An exposed loop tyrosine, with a tryptophan on a nearby strand, marks the site where this antibody Fv is modelled on its target, a CBM2 domain-containing protein from the Terrabacteria group. Every structure and binding outcome here comes from prediction, and none has been measured.

Target: MAYTATSWSNGFTGDVTITNTGGAAVNGWALAFSFPNGQQVTNSWNAAVTQSGAAVTARNAGYNGTIAAGGTVSFGFQGTHGGTNQPPTGWALNGSPCTT

Starting Fv: VH: EVQLVQSGAEVKKPGASVKVSCKASGYTFTRYYIHWVRQAPGQGLEWIGGIDPKLGTTIYRRKFQGRVTMTADTSTSTVYMELSSLRSEDTAVYYCARINLNEPHYWGQGTLVTVSS VL: DVQVTQSPSSLSASVGDRVTITCRSSQSLYDGSGYNFLSWYLHKPGKAPQLLIYEVSNRASGVPDRFSGSGSGTDFTLTISSLQPEDFATYYCMQDRSDSITFGQGTKVEIK

The two are predicted to dock like this:
Amino acid sequence: MAYTATSWSNGFTGDVTITNTGGAAVNGWALAFSFPNGQQVTNSWNAAVTQSGAAVTARNAGYNGTIAAGGTVSFGFQGTHGGTNQPPTGWALNGSPCTT
Amino acid sequence: EVQLVQSGAEVKKPGASVKVSCKASGYTFTRYYIHWVRQAPGQGLEWIGGIDPKLGTTIYRRKFQGRVTMTADTSTSTVYMELSSLRSEDTAVYYCARINLNEPHYWGQGTLVTVSS
Amino acid sequence: DVQVTQSPSSLSASVGDRVTITCRSSQSLYDGSGYNFLSWYLHKPGKAPQLLIYEVSNRASGVPDRFSGSGSGTDFTLTISSLQPEDFATYYCMQDRSDSITFGQGTKVEIK
Repeated sequence: MAYTATSWSNGFTGDVTITNTGGAAVNGWALAFSFPNGQQVTNSWNAAVTQSGAAVTARNAGYNGTIAAGGTVSFGFQGTHGGTNQPPTGWALNGSPCTT
Repeated sequence: EVQLVQSGAEVKKPGASVKVSCKASGYTFTRYYIHWVRQAPGQGLEWIGGIDPKLGTTIYRRKFQGRVTMTADTSTSTVYMELSSLRSEDTAVYYCARINLNEPHYWGQGTLVTVSS
Repeated sequence: DVQVTQSPSSLSASVGDRVTITCRSSQSLYDGSGYNFLSWYLHKPGKAPQLLIYEVSNRASGVPDRFSGSGSGTDFTLTISSLQPEDFATYYCMQDRSDSITFGQGTKVEIK
């Protein structure tokens, strides 16, 4: 997966691209990650995003839940931060760790 | 403000193709999927498919697989839907729409496509 | 594809009436984590469809509180507690759980 953020004094957008490097299609995806700096998600697109403390889960919409082998899907979110906005850690797709 | 503006009405013969445009403004074009939904006279809403303008990735309803092609042009913020091998039952109003799980949805004004011999 | 079926196909009602519309899915729309992928739309002739309810029970911005949604799994209900003149329209449920989007056949609410 790849992550890009655009930050300003108290907010940011995060853009995520998931690449299926496996040999089989992914049917339904959930991407888990953790924010290190107290960031809070306030809005999202192309995914249903839930957050409990630092832990975040992004789940596919109905229309983008299948990722073909070698394929990609994207989603994003808007959030707040308190001045420090390091990238999330602990990325896992459907319970399996991913690379950045 | 968010707007989706579609191309004008079309009249086609059976067997022809039609290409409808949908120009987006008022938001980051590459952020959201654009979907196409149609309504034939006296019928309900029918989803055709959608495209991710960032990646160019498409998903089509199985019924339309092989007859529909969706494309996006990021330089003009425009999505196109082309439907080929037209039949009389393809007569409908075609809408483009920005649909998401939990955000405001925006719809184009609709494009009437009439297929008649 | 997941099919969703609405009942009734049409109904006649008066201003002030309580109206209920049901939507049944051929497969569960519950994803096991607390989400049911079911929305409700209002559609009037000559206008684009308007989102009313998302994720079963959440009113979209600007939707009056007389509209409510309930249900889970395969059975869902839209309720209009006191029908208003602007509520005469066709209502659709919509699922987006599987790899497609599917609308119900619609329920036309007409003036009695």

Numbering runs sequentially along each chain, without an antibody scheme. Binder residues are marked heavy or light, and the parent is the best design so far. At the start, heavy Tyr33, His35 and Ile59 and light Ile101 surround target Tyr63, while heavy Arg31, Tyr32 and Asn100 lie against target Trp45.

Heavy E103F makes predicted binding no different. The CDR-H3 glutamate only grazes target Asn43, Ser44 and Trp45, and phenylalanine finds no lasting contact, so there seems little to lose or gain. The parent stays.

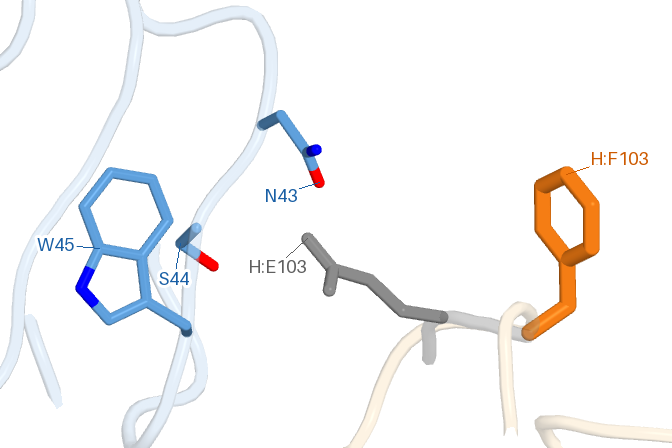
Heavy E103F near target Asn43, Ser44 and Trp45, with the old side chain gray, the new one orange and target residues blue. The close-ups each come from a single predicted structure, whose polar contacts are dashed; some don't hold up in repeat predictions, and the text doesn't count them.

Applied to the parent, heavy Y32F is predicted to be binding-neutral. Either ring in CDR-H1 rests against target Trp45, suggesting that the hydroxyl contributes little. Tyrosine is retained.

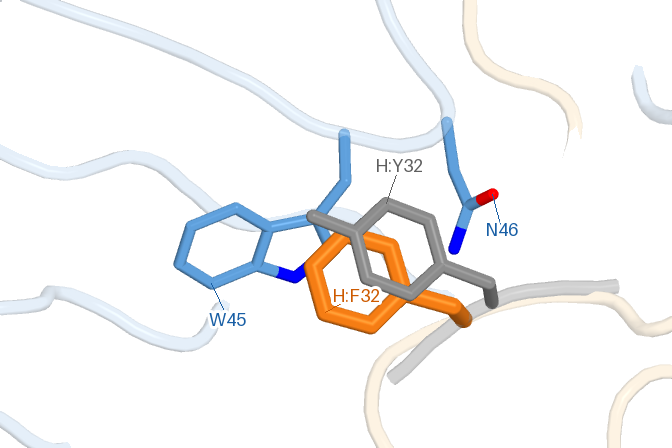
Heavy Y32F beside target Trp45 and Asn46.

If light F37Y is introduced, binding is expected to improve. The CDR-L1 phenylalanine hardly reaches target Asn60, whereas tyrosine hydrogen-bonds to that residue's backbone. The added hydroxyl apparently outweighs the loss of packing between light Tyr35 and target Thr50, and this design becomes the parent.

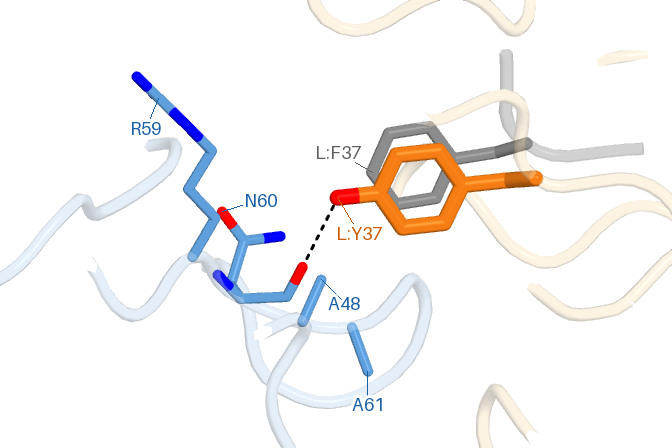
Light F37Y with target Ala48, Arg59, Asn60 and Ala61.

Given heavy Y33S, the Fv is predicted to bind worse. This CDR-H1 tyrosine lies across target Asn46, Tyr63 and Asn64, while serine only brushes Asn46 and Tyr63. New contacts elsewhere, from heavy Arg31 to target Trp45 and light Asp99 to target Gly65, do not seem to replace the ring, so tyrosine stays.

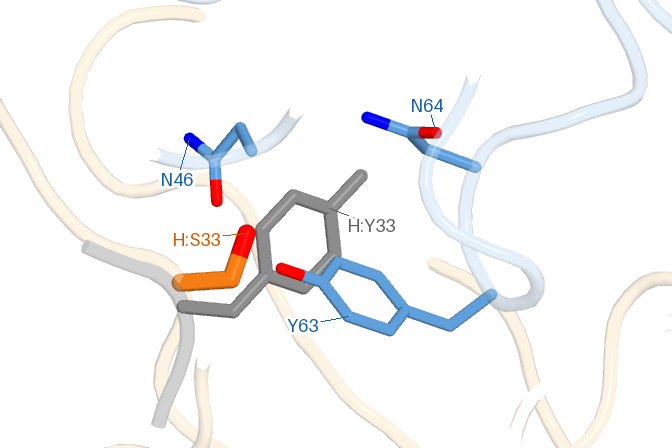
Heavy Y33S with target Asn46, Tyr63 and Asn64.

On this prediction, heavy N100I would make binding much weaker. The CDR-H3 asparagine hydrogen-bonds to the backbone of target Ser44 and Asn46 and sits against Trp45. Isoleucine gives all that up for a glancing contact with target Tyr63, probably because a hydrocarbon cannot satisfy backbone polar groups. It is dropped.

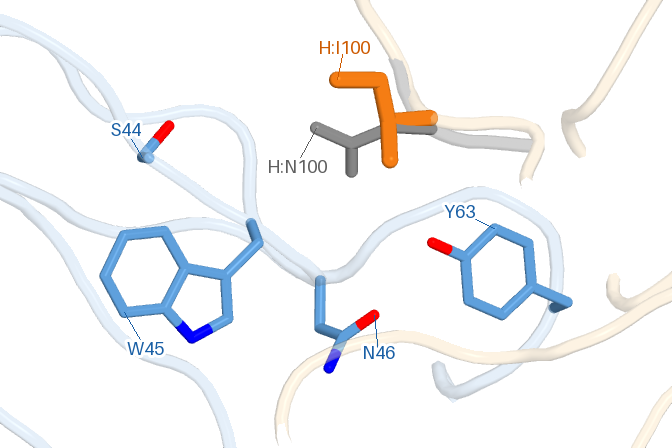
Heavy N100I with target Ser44, Trp45, Asn46 and Tyr63.

Heavy Y33V makes modelled binding weaker. Valine still meets target Tyr63 but loses Asn46 and Asn64, and a new salt bridge from heavy Arg31 to target Asp15 does not rescue the design. Together with serine, this suggests the position needs the reach of a large ring. The parent is unchanged.

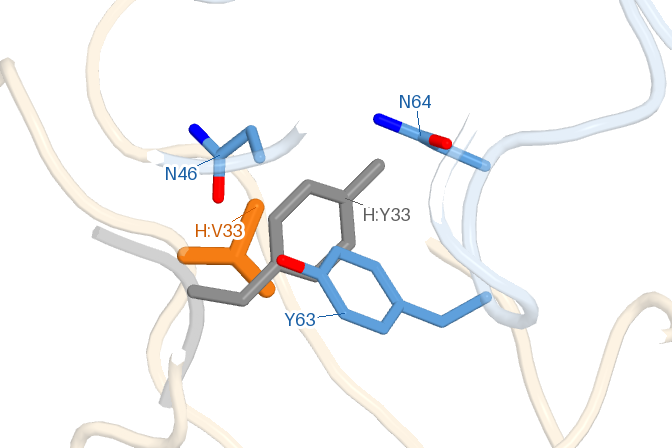
Heavy Y33V beside target Asn46, Tyr63 and Asn64.

Applied to the parent, heavy L101P favors predicted binding. Leucine and proline both cover target Ala47, Ala48 and Ala61, so the differences lie nearby: heavy Ile99 gains a backbone hydrogen bond to target Tyr63, and light Tyr37 settles against target Ala61 and Gly62. Proline restricts the backbone and may hold CDR-H3 in a better-fitting shape. It joins light F37Y in the parent.

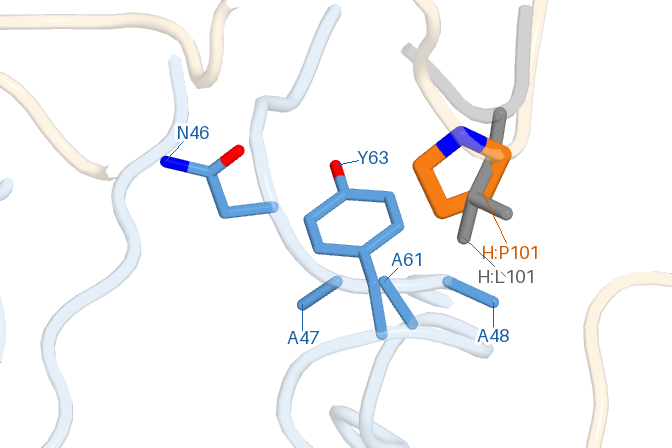
Heavy L101P with target Asn46, Ala47, Ala48, Ala61 and Tyr63.

If light D99L is introduced, binding is expected to weaken. In the parent, this CDR-L3 aspartate hydrogen-bonds to the backbone of target Gly65 and Thr66 and to the Thr66 side chain. Leucine keeps the packing against Gly65 and a main-chain bond with target Gly62, but its side chain cannot hydrogen-bond. That is the likely cost, although other light-chain packing is both gained and lost. Aspartate stays.

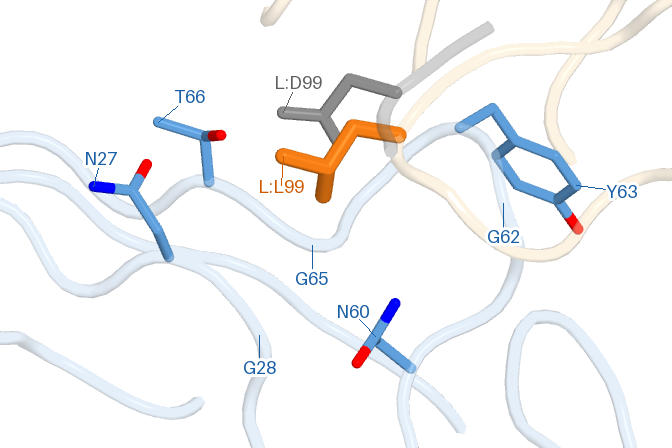
Light D99L with target residues including Gly62, Tyr63, Gly65 and Thr66.

Given light S33E, the Fv is predicted to bind no differently. Serine in CDR-L1 hydrogen-bonds to target Arg59, and glutamate instead lies against it in a salt bridge. Trading one polar contact for another may bring little once the cost of desolvating the charges is paid. The substitution is not kept.

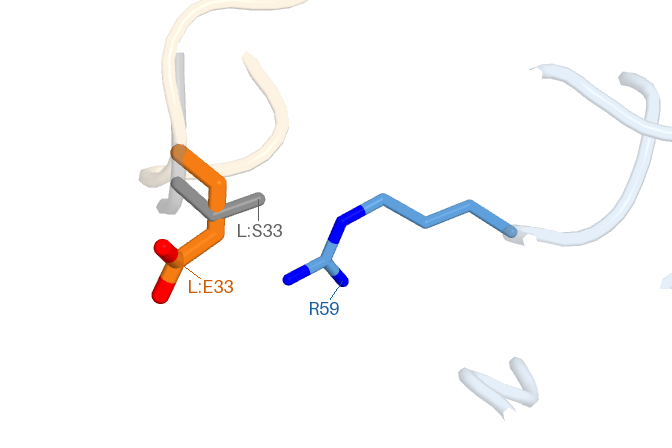
Light S33E beside target Arg59.

On this prediction, heavy R31Y would leave binding about the same. Both residues lean on target Trp45 and use their backbone to hydrogen-bond to target Asn46, so either seems to serve. An added salt bridge from heavy Lys54 to target Asp15 brings no evident benefit, and arginine remains.

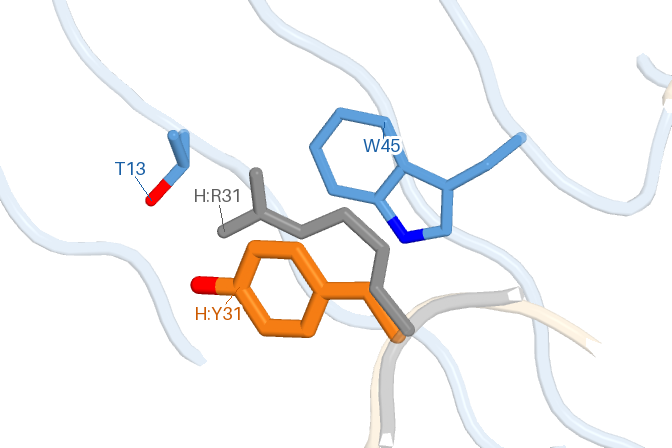
Heavy R31Y with target Thr13 and Trp45.

Heavy N100S makes computed binding far weaker. Serine preserves the hydrogen bond to the backbone of target Asn46 but loses the one to Ser44. Polarity alone appears insufficient, since a short hydroxyl does not span the same partners as the amide. The parent stands.

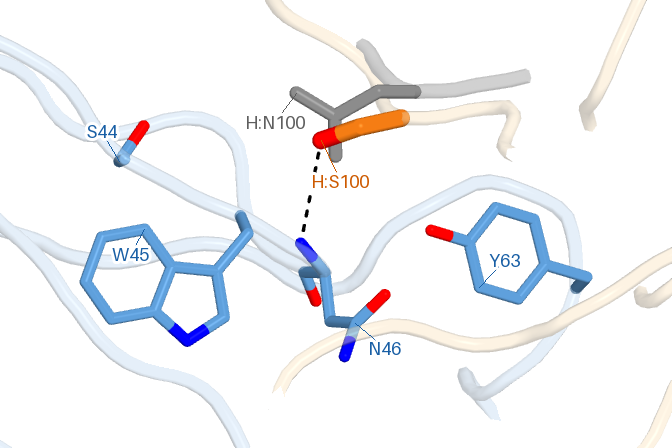
Heavy N100S with target Ser44, Trp45, Asn46 and Tyr63.

Applied to the parent, light D31L is binding-neutral in the model. The CDR-L1 aspartate forms a salt bridge with target Arg59, which leucine exchanges for packing against the same arginine. As with light S33E, charge pairing here does not look decisive. Aspartate is retained.

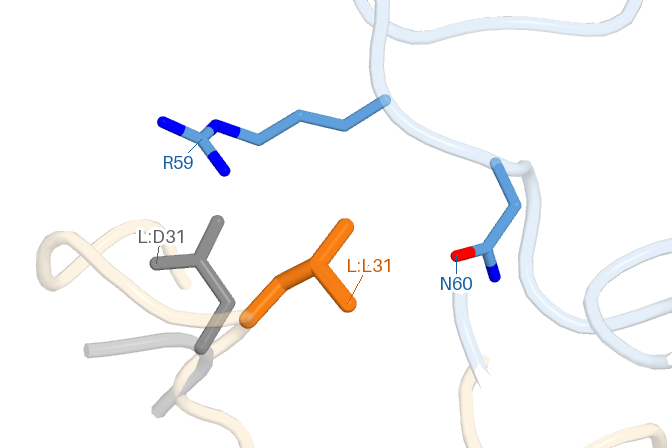
Light D31L with target Arg59 and Asn60.

If heavy N100T is introduced, binding is expected to weaken sharply. Threonine loses the bonds to the backbone of target Ser44 and Asn46 and only skims Tyr63. Isoleucine, serine and threonine all lack asparagine's amide, which can both donate and accept hydrogen bonds at a longer reach than a serine or threonine hydroxyl, and that plausibly explains their shared result. Asparagine stays.

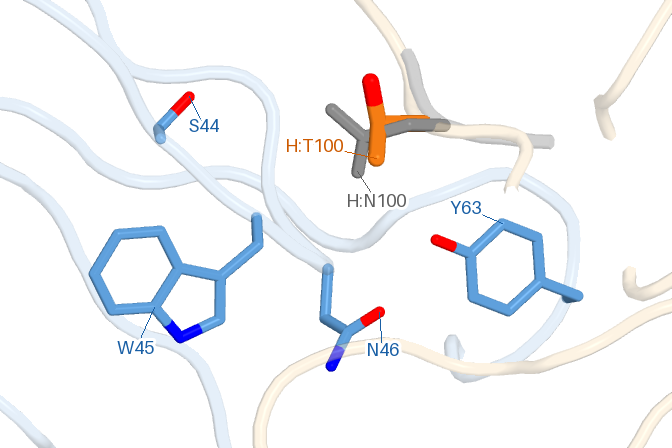
Heavy N100T with target Ser44, Trp45, Asn46 and Tyr63.

Given light D96H, the Fv is predicted to bind far better. The CDR-L3 aspartate touches target Gly62 and shares a main-chain hydrogen bond with it, whereas histidine bonds through its side chain to the backbone of target Ala61. Light Ser100 also loses its main-chain bond to target Gly62. In return, heavy Tyr33 and light Ser33 gain backbone hydrogen bonds to target Asn46 and Arg59 respectively, and heavy Leu55 reaches target Ser74. Histidine can donate a hydrogen bond where a carboxylate cannot, and the scattered gains suggest the whole Fv seats better. This becomes the parent.

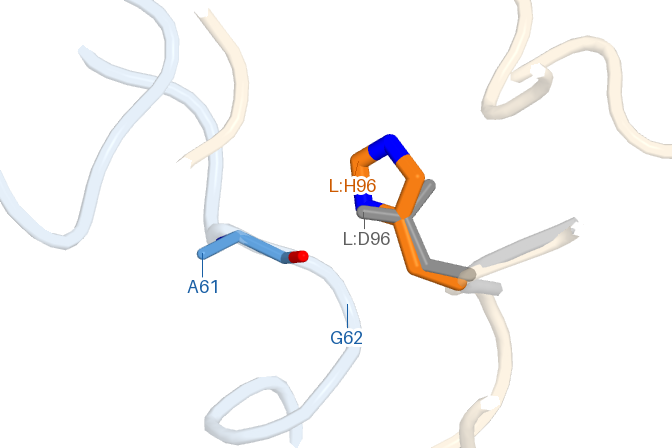
Light D96H beside target Ala61 and Gly62.

On this prediction, heavy D52E would make binding weaker. The CDR-H2 aspartate hydrogen-bonds to target Ser74, while glutamate makes only marginal contact with Ser74 and Asn46. Heavy Leu55 also comes away from target Ser74. Since the charge is unchanged, the extra length is the probable cause, and the substitution is dropped.

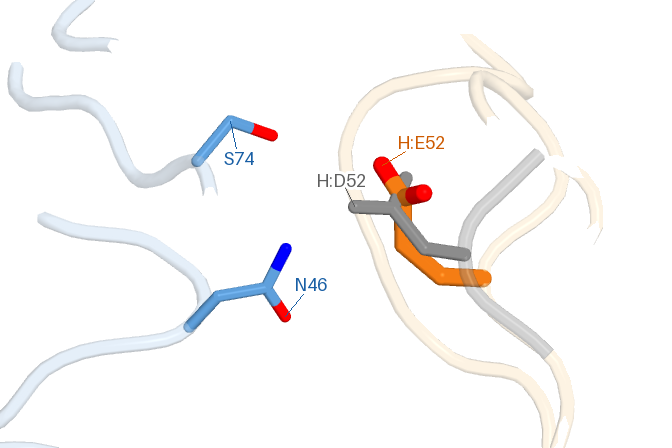
Heavy D52E with target Asn46 and Ser74.

The best design overall carries heavy L101P with light F37Y and D96H. It is predicted to bind far better than the start, with a confidently modelled interface.

Final Fv: VH: EVQLVQSGAEVKKPGASVKVSCKASGYTFTRYYIHWVRQAPGQGLEWIGGIDPKLGTTIYRRKFQGRVTMTADTSTSTVYMELSSLRSEDTAVYYCARINPNEPHYWGQGTLVTVSS VL: DVQVTQSPSSLSASVGDRVTITCRSSQSLYDGSGYNYLSWYLHKPGKAPQLLIYEVSNRASGVPDRFSGSGSGTDFTLTISSLQPEDFATYYCMQHRSDSITFGQGTKVEIK

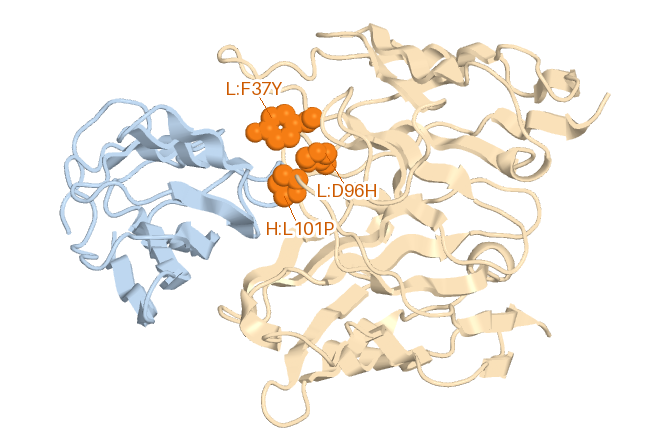
The final complex, with the target pale blue, the binder pale orange and the side chains that differ from the start as orange spheres.

For this target, the predictions favor side chains that hydrogen-bond to its exposed backbone: heavy Asn100 to target Ser44 and Asn46, light Tyr37 to target Asn60, light His96 to target Ala61, and light Asp99 to target Gly65 and Thr66. They also favor a broad ring at heavy 33 against target Asn46, Tyr63 and Asn64, proline at heavy 101 over the target's alanine patch, and a short aspartate at heavy 52 facing target Ser74.

Heavy 31, 32 and 103 and light 31 and 33 tolerate the substitutions tried, and salt bridges to target Arg59 show no clear advantage. The changes to avoid, on these predictions, are shrinking heavy Tyr33, lengthening heavy Asp52, making light Asp99 hydrophobic and, above all, replacing the amide of heavy Asn100.